# Substitutions in a nanobody designed against desulfoferrodoxin

Target, clostridial desulfoferrodoxin: MELKFYVCEHCGNMVEMVKSSGVPMMCCGQKMTEIIPGTVDAAREKHVPVYEVNGNAVLVRVGAVEHPMQDVHYIEWIALQTRQGVQRKALKPGEKPEASFALCEGDEVVAAYAYCNLHGLWKA

Starting nanobody (both chains numbered sequentially): QVQLVESGGGLVQAGGSLRLSCAASGFILSAYTMAWYRQAPGKEREWVAAINKSGSSTKYADSVKGRFTISRDNAKNTVYLQMNSLKPEDTAVYYCYVFLYGAYWGQGTQVTVSA

This is the structural model for those sequences.
């Protein structure tokens, strides 16, 4: 039930695997490689997302200590996985490293993901 | 396949200058933000500078701001670090860095600044 993200290390194309057949995805003549959350040696308190649920609203912040949002070093997007689906919001330098999401009735949070352009993928 | 090869390190007197180069291969450099890190003896690796894909935006650690300049030549697949007004505390192994699907580091180049 984890979300899976792949990148072409040559060109930087990034995809989420919505449905896997088991056949490797190819880009630039080579297999796309899965980005594994939490594998980069960087400050966990600034990268691991934290979230609060208040009624049907979910606020995800990255992280417990605010991550930089500079042109060269920022959180590119935040994704919220719920039992009923997935929502993703892109962020730009200069914005707060956070995103708000709404839950449909009967839904609940499964995981939150954040992607840093220098330090990779992180999950909570 | 993916390689980052640093060069240009050496021994220099305080107040001197050095220019580091990072030759990149195996990926399209212009698709990625690039960074320099350094590691002094007995210390953890620390970020020094970063430059966005086009080279239009740069950022520096406070300890080097105003003295170091990061640049890139995407046509030559090379990133540079111009280091001016060097201090003994700049002594470290300097590493070129990129995140692709995981962290990639060069082998490092030693910079030694004597008093």
């Amino acid at each position: 039930m984890e979300l899976k993200f792949y990148v072409c290390e040559h060109c930087g194309n990034m995809v989420e695997m919505v449905k896997s057949s088991g056949v490797p995805m190819m880009c630039c003549g080579q297999k796309m490689t899965e980005i594994i959350p939490g594998t980069v040696d960087a400050a966990r308190e600034k990268h691991v997302p934290v979230y609060e649920v208040n009624g049907n609203a979910v606020l995800v912040r990255v992280g417990a200590v605010e991550h930089p949002m500079q042109d060269v070093h920022y959180i590119e997007w935040i994704a919220l996985q719920t039992r009923q689906g997935v929502q993703r919001k892109a962020l730009k330098p200069g914005e707060k490293p956070e995103a708000s999401f709404a839950l449909c009735e009967g839904d609940e949070v499964v995981a939150a993901y954040a992607y840093c352009n220098l330090h990779g993928l992180w999950k909570a | 396949q993916v390689q980052l090869v640093e060069s240009g390190g050496g021994l220099v007197q305080a107040g001197g200058s050095l220019r580091l180069s990072c030759a990149a291969s195996g990926f399209i450099l212009s698709a990625y933000t690039m960074a320099w890190y350094r590691q002094a003896p007995g210390k953890e690796r620390e970020w020094v500078a970063a430059i966005n894909k086009s080279g239009s935006s740069t950022k520096y650690a406070d300890s080097v701001k105003g003295r170091f300049t990061i640049s890139r030549d995407n046509a030559k697949n090379t990133v540079y670090l111009q280091m001016n007004s060097l201090k003994p505390e700049d002594t470290a192994v300097y590493y070129c860095y990129v995140f692709l699907y995981g962290a990639y580091w060069g082998q490092g180049t030693q910079v030694t600044v004597s008093a």

All structures and effects on binding described here were computed predictions, and none was measured.

1. Tyr32Arg replaced a CDR1 tyrosine that hydrogen-bonded to the backbone of target Cys8, Glu9 and Gly12 and rested against Gly12. The substitution was predicted to strengthen binding, and this mutant became the incumbent, the design to beat. Arg32 only grazed those residues and target Val7, so direct contacts did not explain the gain. Attraction to the acidic Glu9 may have contributed.

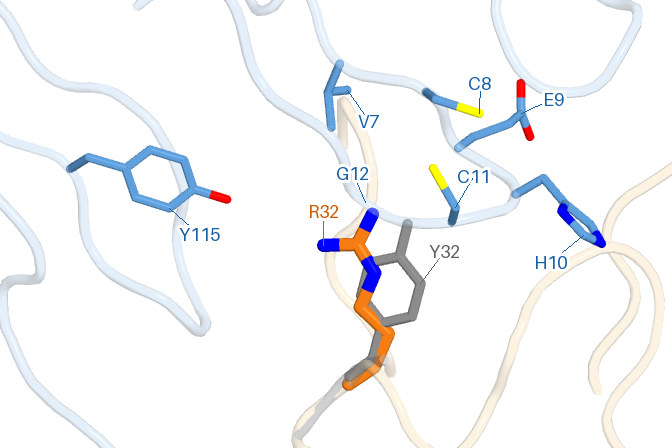
Tyr32Arg near target Val7 to Gly12, with the old side chain gray, the new one orange and target residues blue. Each close-up shows one of several predicted models, with close polar atoms joined by dashes; the text follows the consensus of the predictions, so the two can differ.

2. Phe99Val shrank a CDR3 residue that lay against target Ile35, Val40, Tyr115, Leu118, His119 and Gly120. Predicted binding was essentially unchanged, and the incumbent stayed. Val99 reached only Leu118, while binder Tyr104 took over from Val2 in packing against target Glu9. The ring's broad coverage was apparently dispensable.

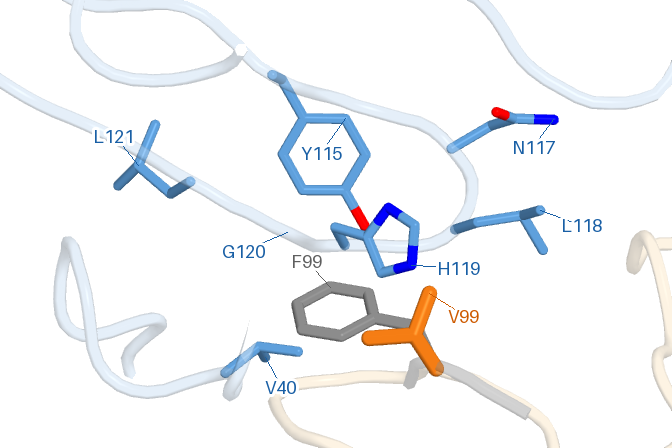
Phe99Val with target Val40, Tyr115 and Asn117 to Leu121.

3. Ser57His and Lys59Thr were combined in CDR2, where the serine touched target Asp71 and the lysine touched Gln70. The pair was predicted to weaken binding and was dropped. His57 still met Asp71, Thr59 lay against target Val72, and new hydrogen bonds linked binder Arg32 to the target Cys8 backbone and binder Asn52 to Asp71. Losing the Gln70 contact may have mattered, but neither substitution was isolated.

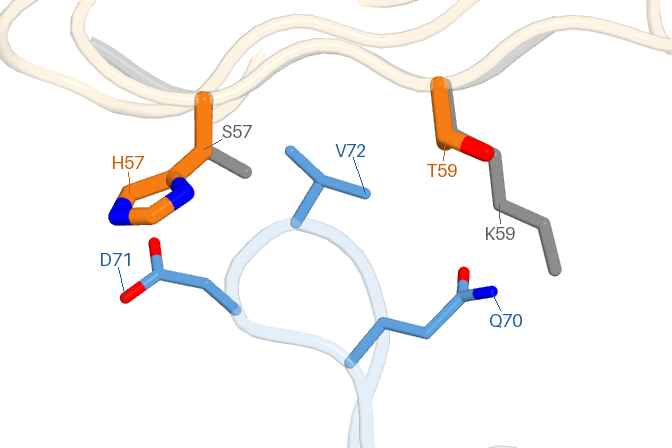
Ser57His and Lys59Thr with target Gln70, Asp71 and Val72.

4. Arg32Thr was paired with Thr58Ser in CDR2. The arginine had skimmed target Val7, Cys8, Glu9 and Gly12, and the threonine had brushed target Val72. Binding was predicted to weaken sharply, and the mutant was rejected. No reliable complex emerged. Removing arginine seemed the more drastic change, although the two effects could not be separated.

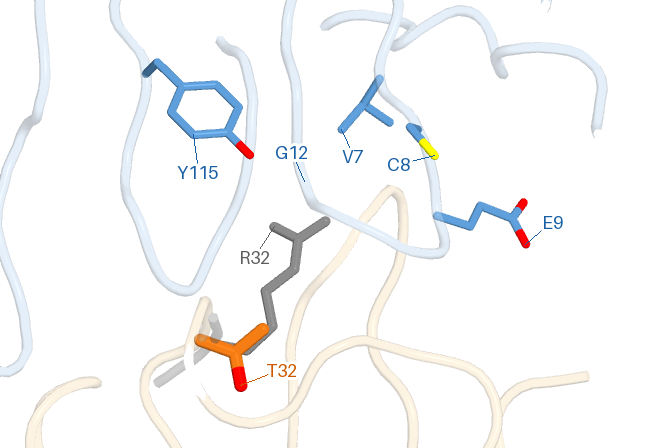
Arg32Thr with target Val7, Cys8, Glu9, Gly12 and Tyr115.

5. Arg32Leu put a hydrophobic side chain at the same lightly touching position. The model predicted much weaker binding, so arginine stayed. Leu32 made no stable target contact. Binder Tyr101 gained a hydrogen bond to target Glu9, but binder Val2 and Tyr104 lost their contacts with it, and framework Tyr37 lost its hydrogen bond to target His119. Arginine may thus have helped to seat the wider interface.

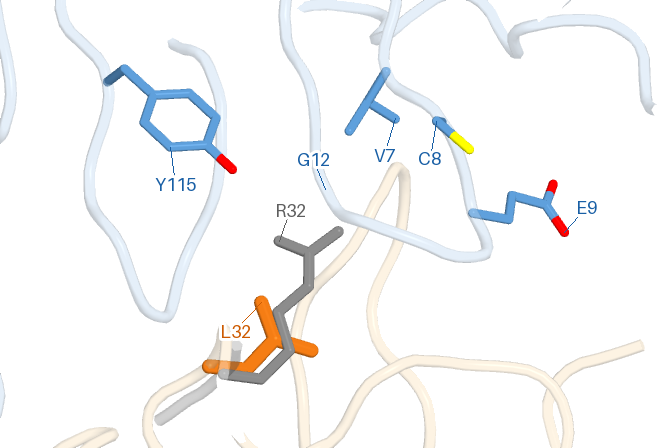
Arg32Leu with target Val7, Cys8, Glu9, Gly12 and Tyr115.

6. Leu100Asp introduced an acid where a CDR3 leucine packed against target Glu9. This was predicted to weaken binding severely and was discarded. The nanobody could not be placed with confidence, perhaps because the loop needed a nonpolar side chain here.

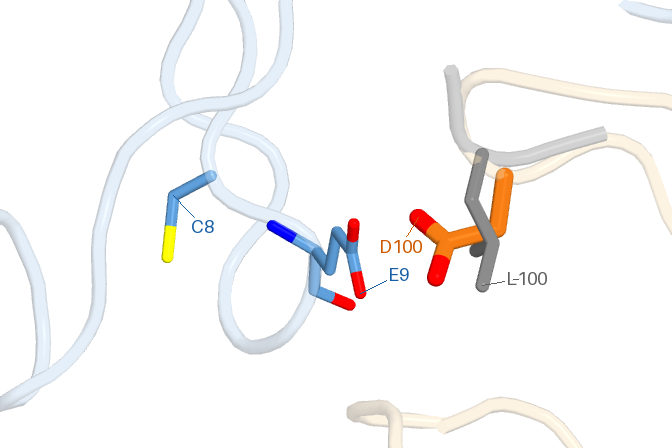
Leu100Asp beside target Cys8 and Glu9.

7. Arg32Ser shortened the CDR1 residue that bordered target Val7, Cys8, Glu9 and Gly12. Weaker binding was predicted, and the incumbent stood. Ser32 held no lasting target contact, which suggested that polarity could not replace arginine's reach or charge.

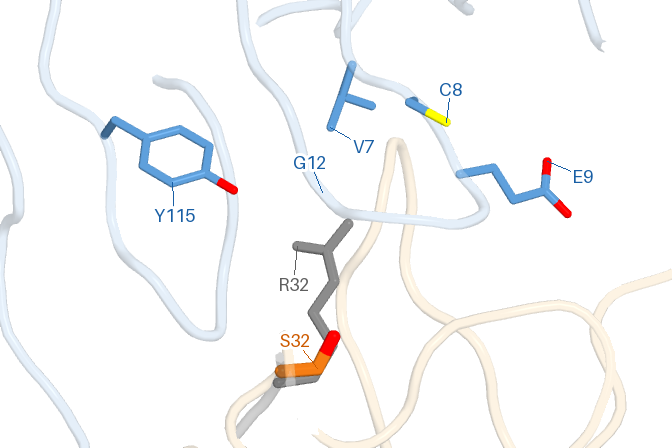
Arg32Ser with target Val7, Cys8, Glu9, Gly12 and Tyr115.

8. Leu100Lys exchanged the leucine lying against target Glu9 for a basic residue. Predicted binding weakened greatly, and leucine was retained. No dependable binding arrangement was found. Since both charges fared badly, hydrophobic packing probably mattered more here than complementing the glutamate.

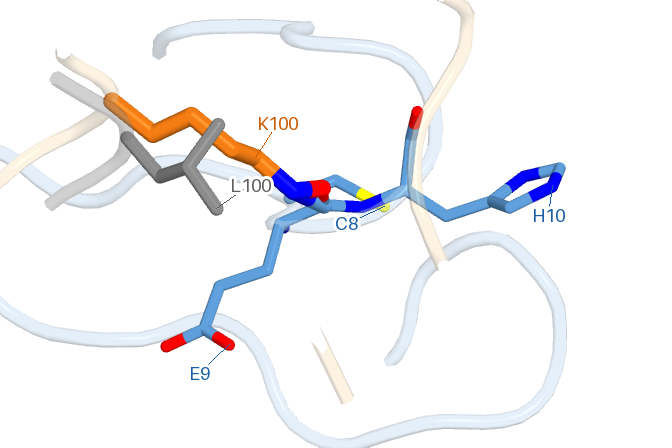
Leu100Lys beside target Cys8, Glu9 and His10.

9. Asn52Leu removed a CDR2 amide in marginal contact with target Asp71 and Val72. The mutant was set aside with far weaker predicted binding. Its placement on the target was uncertain. The amide may have supported the loop's shape or suited the neighboring acid better than leucine did.

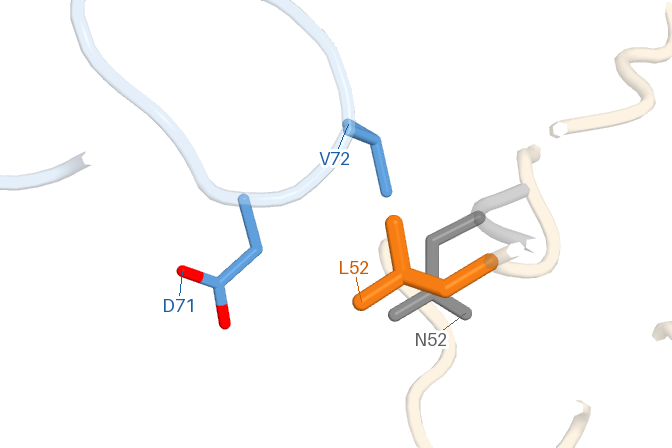
Asn52Leu near target Asp71 and Val72.

10. Arg32Trp placed a bulky ring where arginine had lightly touched target Val7, Cys8, Glu9 and Gly12. It was predicted to weaken binding substantially and was not kept. The model settled on no convincing complex. Size alone evidently did not reproduce the benefit of a flexible, charged side chain.

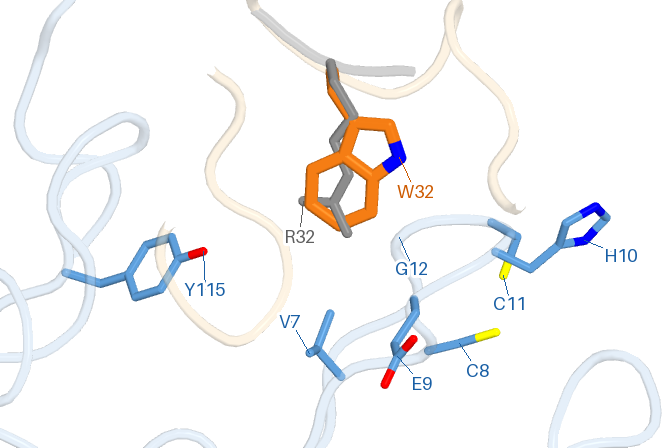
Arg32Trp with target Val7 to Gly12 and Tyr115.

11. Ile51Phe enlarged a CDR2 residue that scarcely reached target Val72. The prediction was for weaker binding, leaving the incumbent in place. Phe51 remained just as peripheral, while binder Arg32 and Ser57 gained hydrogen bonds to the target Cys8 backbone and Asp71, respectively. These contacts did not account for the loss, which might have reflected crowding within the nanobody.

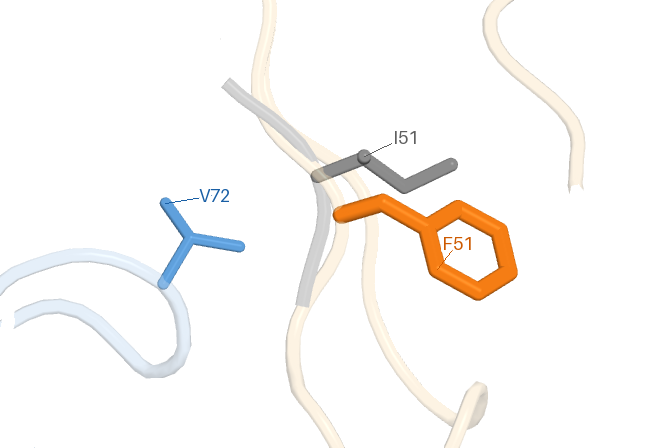
Ile51Phe near target Val72.

12. Ala31Lys in CDR1 accompanied Gly102Arg in CDR3. The alanine had grazed target Cys11, and the glycine had no consistent target contact. Together they were predicted to strengthen binding, and the mutant became the incumbent. Neither position gained contacts, although binder Tyr104 now packed against target Glu9. Added positive charge may have suited this acidic surface, but neither substitution could be credited alone.

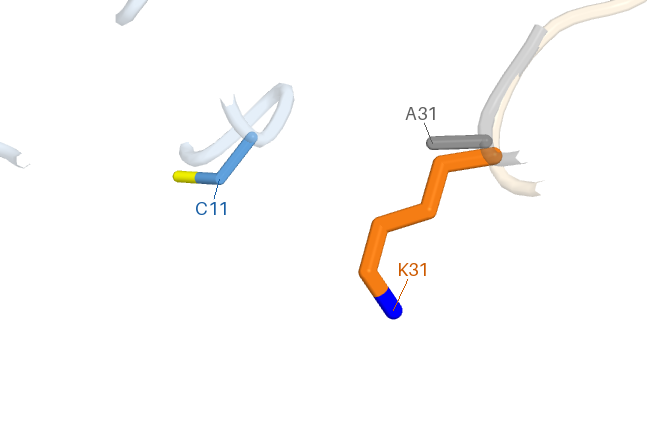
Ala31Lys near target Cys11.

13. Phe27Val removed a CDR1 ring that rested on target His10. This weakened predicted binding and was not carried forward. Val27 only brushed target Glu9 and His10, and packing was lost between binder Phe99 and target Tyr115 and between binder Tyr104 and Glu9. Binder Thr33, Asn52 and Ser57 gained contacts at target Asp71 and Val72, which apparently did not compensate. Valine was probably too short to cover the histidine.

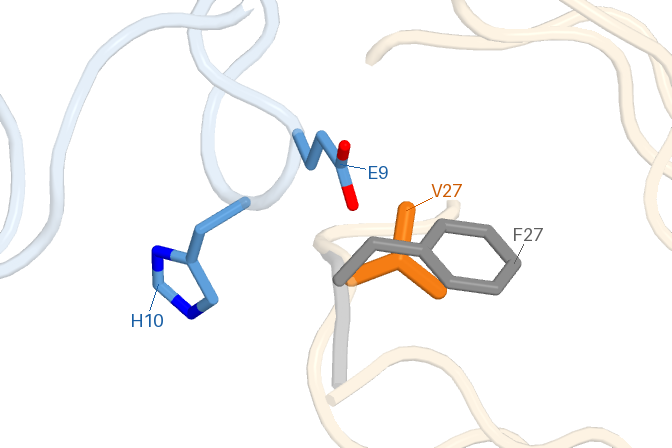
Phe27Val beside target Glu9 and His10.

14. Tyr101Ser trimmed a CDR3 residue that packed against target Glu9 and Thr33. It was predicted to strengthen binding greatly, making this mutant the incumbent. Ser101 kept both neighbors and hydrogen-bonded to Glu9 through its backbone and its side chain, while binder Phe99 picked up packing against target Ile35. The smaller residue probably let the loop approach closely enough to engage the carboxylate.

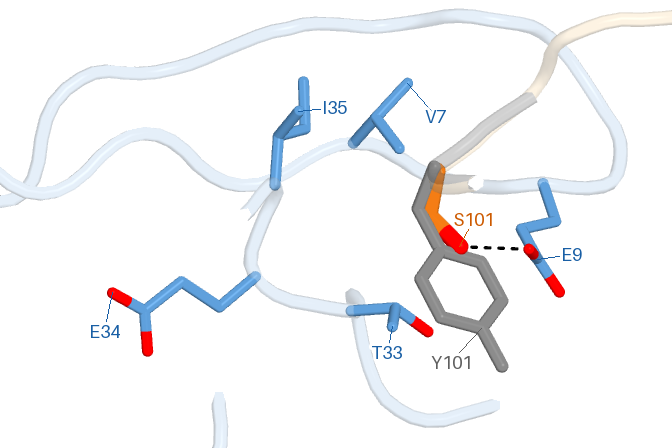
Tyr101Ser with target Val7, Glu9 and Thr33 to Ile35.

15. Leu100Ile altered the branching of the side chain next to target Glu9. Predicted binding hardly moved, and the incumbent remained. Ile100 touched target Val7 as well as Glu9, whereas binder Ser101 lost its packing against Glu9. This tolerance was consistent with a need for aliphatic character at position 100.

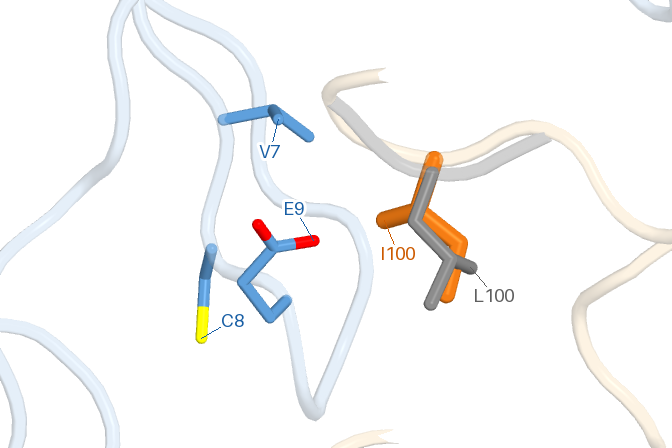
Leu100Ile beside target Val7, Cys8 and Glu9.

16. Phe99Asn put an amide in place of the ring spanning target Ile35, Val40, Tyr115 and Leu118 to Gly120. The predicted effect on binding was negligible, so phenylalanine stayed. Asn99 still touched Leu118 and hydrogen-bonded to Tyr115 and the backbone of target Asn117. Binder Ala103 gained contact with Val40, but binder Thr33 lost its hydrogen bond to Asn117 and Ser101 its packing against target Glu9. Gains and losses may have balanced.

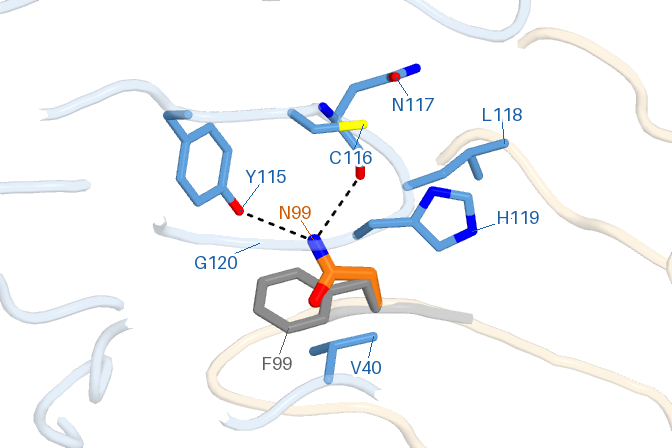
Phe99Asn with target Val40 and Tyr115 to Gly120.

17. Lys59His replaced the CDR2 lysine that now lay against target Gln70 and Val72. Binding was predicted to be much the same, and the incumbent was retained. His59 preserved both contacts and added a hydrogen bond to Gln70, suggesting that a full positive charge was unnecessary here.

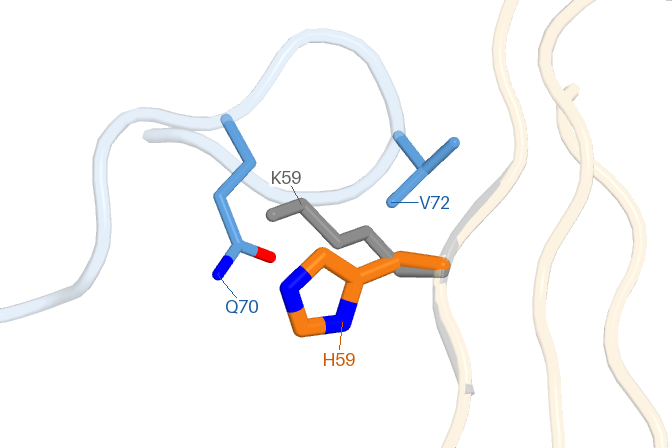
Lys59His beside target Gln70 and Val72.

The best design was mutant 14, carrying Ala31Lys, Tyr32Arg, Tyr101Ser and Gly102Arg. Its interface was modelled with confidence, and it was predicted to bind far more strongly than the starting nanobody.

Final sequence: QVQLVESGGGLVQAGGSLRLSCAASGFILSKRTMAWYRQAPGKEREWVAAINKSGSSTKYADSVKGRFTISRDNAKNTVYLQMNSLKPEDTAVYYCYVFLSRAYWGQGTQVTVSA

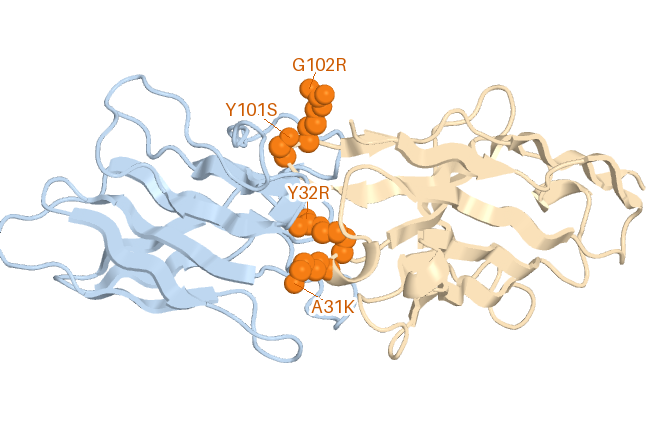
The final complex, with the target pale blue, the binder pale orange and side chains that differ from the start as orange spheres.

The predictions favored a binder that surrounded target Glu9 and His10. This meant a small hydrogen-bonding residue at binder position 101, leucine or isoleucine at 100 and an aromatic ring at 27. Binder Tyr104 also hydrogen-bonded to Glu9, and Ile28 paired its backbone with that of His10. Arginine was the best residue tried at 32 despite its sparse contacts, and basic residues at 31 and 102 helped as a pair.

Binder Thr33, Tyr37 and Tyr97, which were never varied, hydrogen-bonded to target Asn117, His119 and the Leu118 backbone, respectively. Nearby, binder position 99 accepted phenylalanine, valine or asparagine, each touching Leu118. Binder Ala50, Ser57 and Lys59 covered target Gln70 to Val72, with histidine serving equally well at 59.

The predictions argued against either charge at binder position 100, small or hydrophobic replacements for Arg32, valine at 27, phenylalanine at 51, leucine at 52, and His57 combined with Thr59. Additional hydrogen bonds alone did not reliably strengthen predicted binding.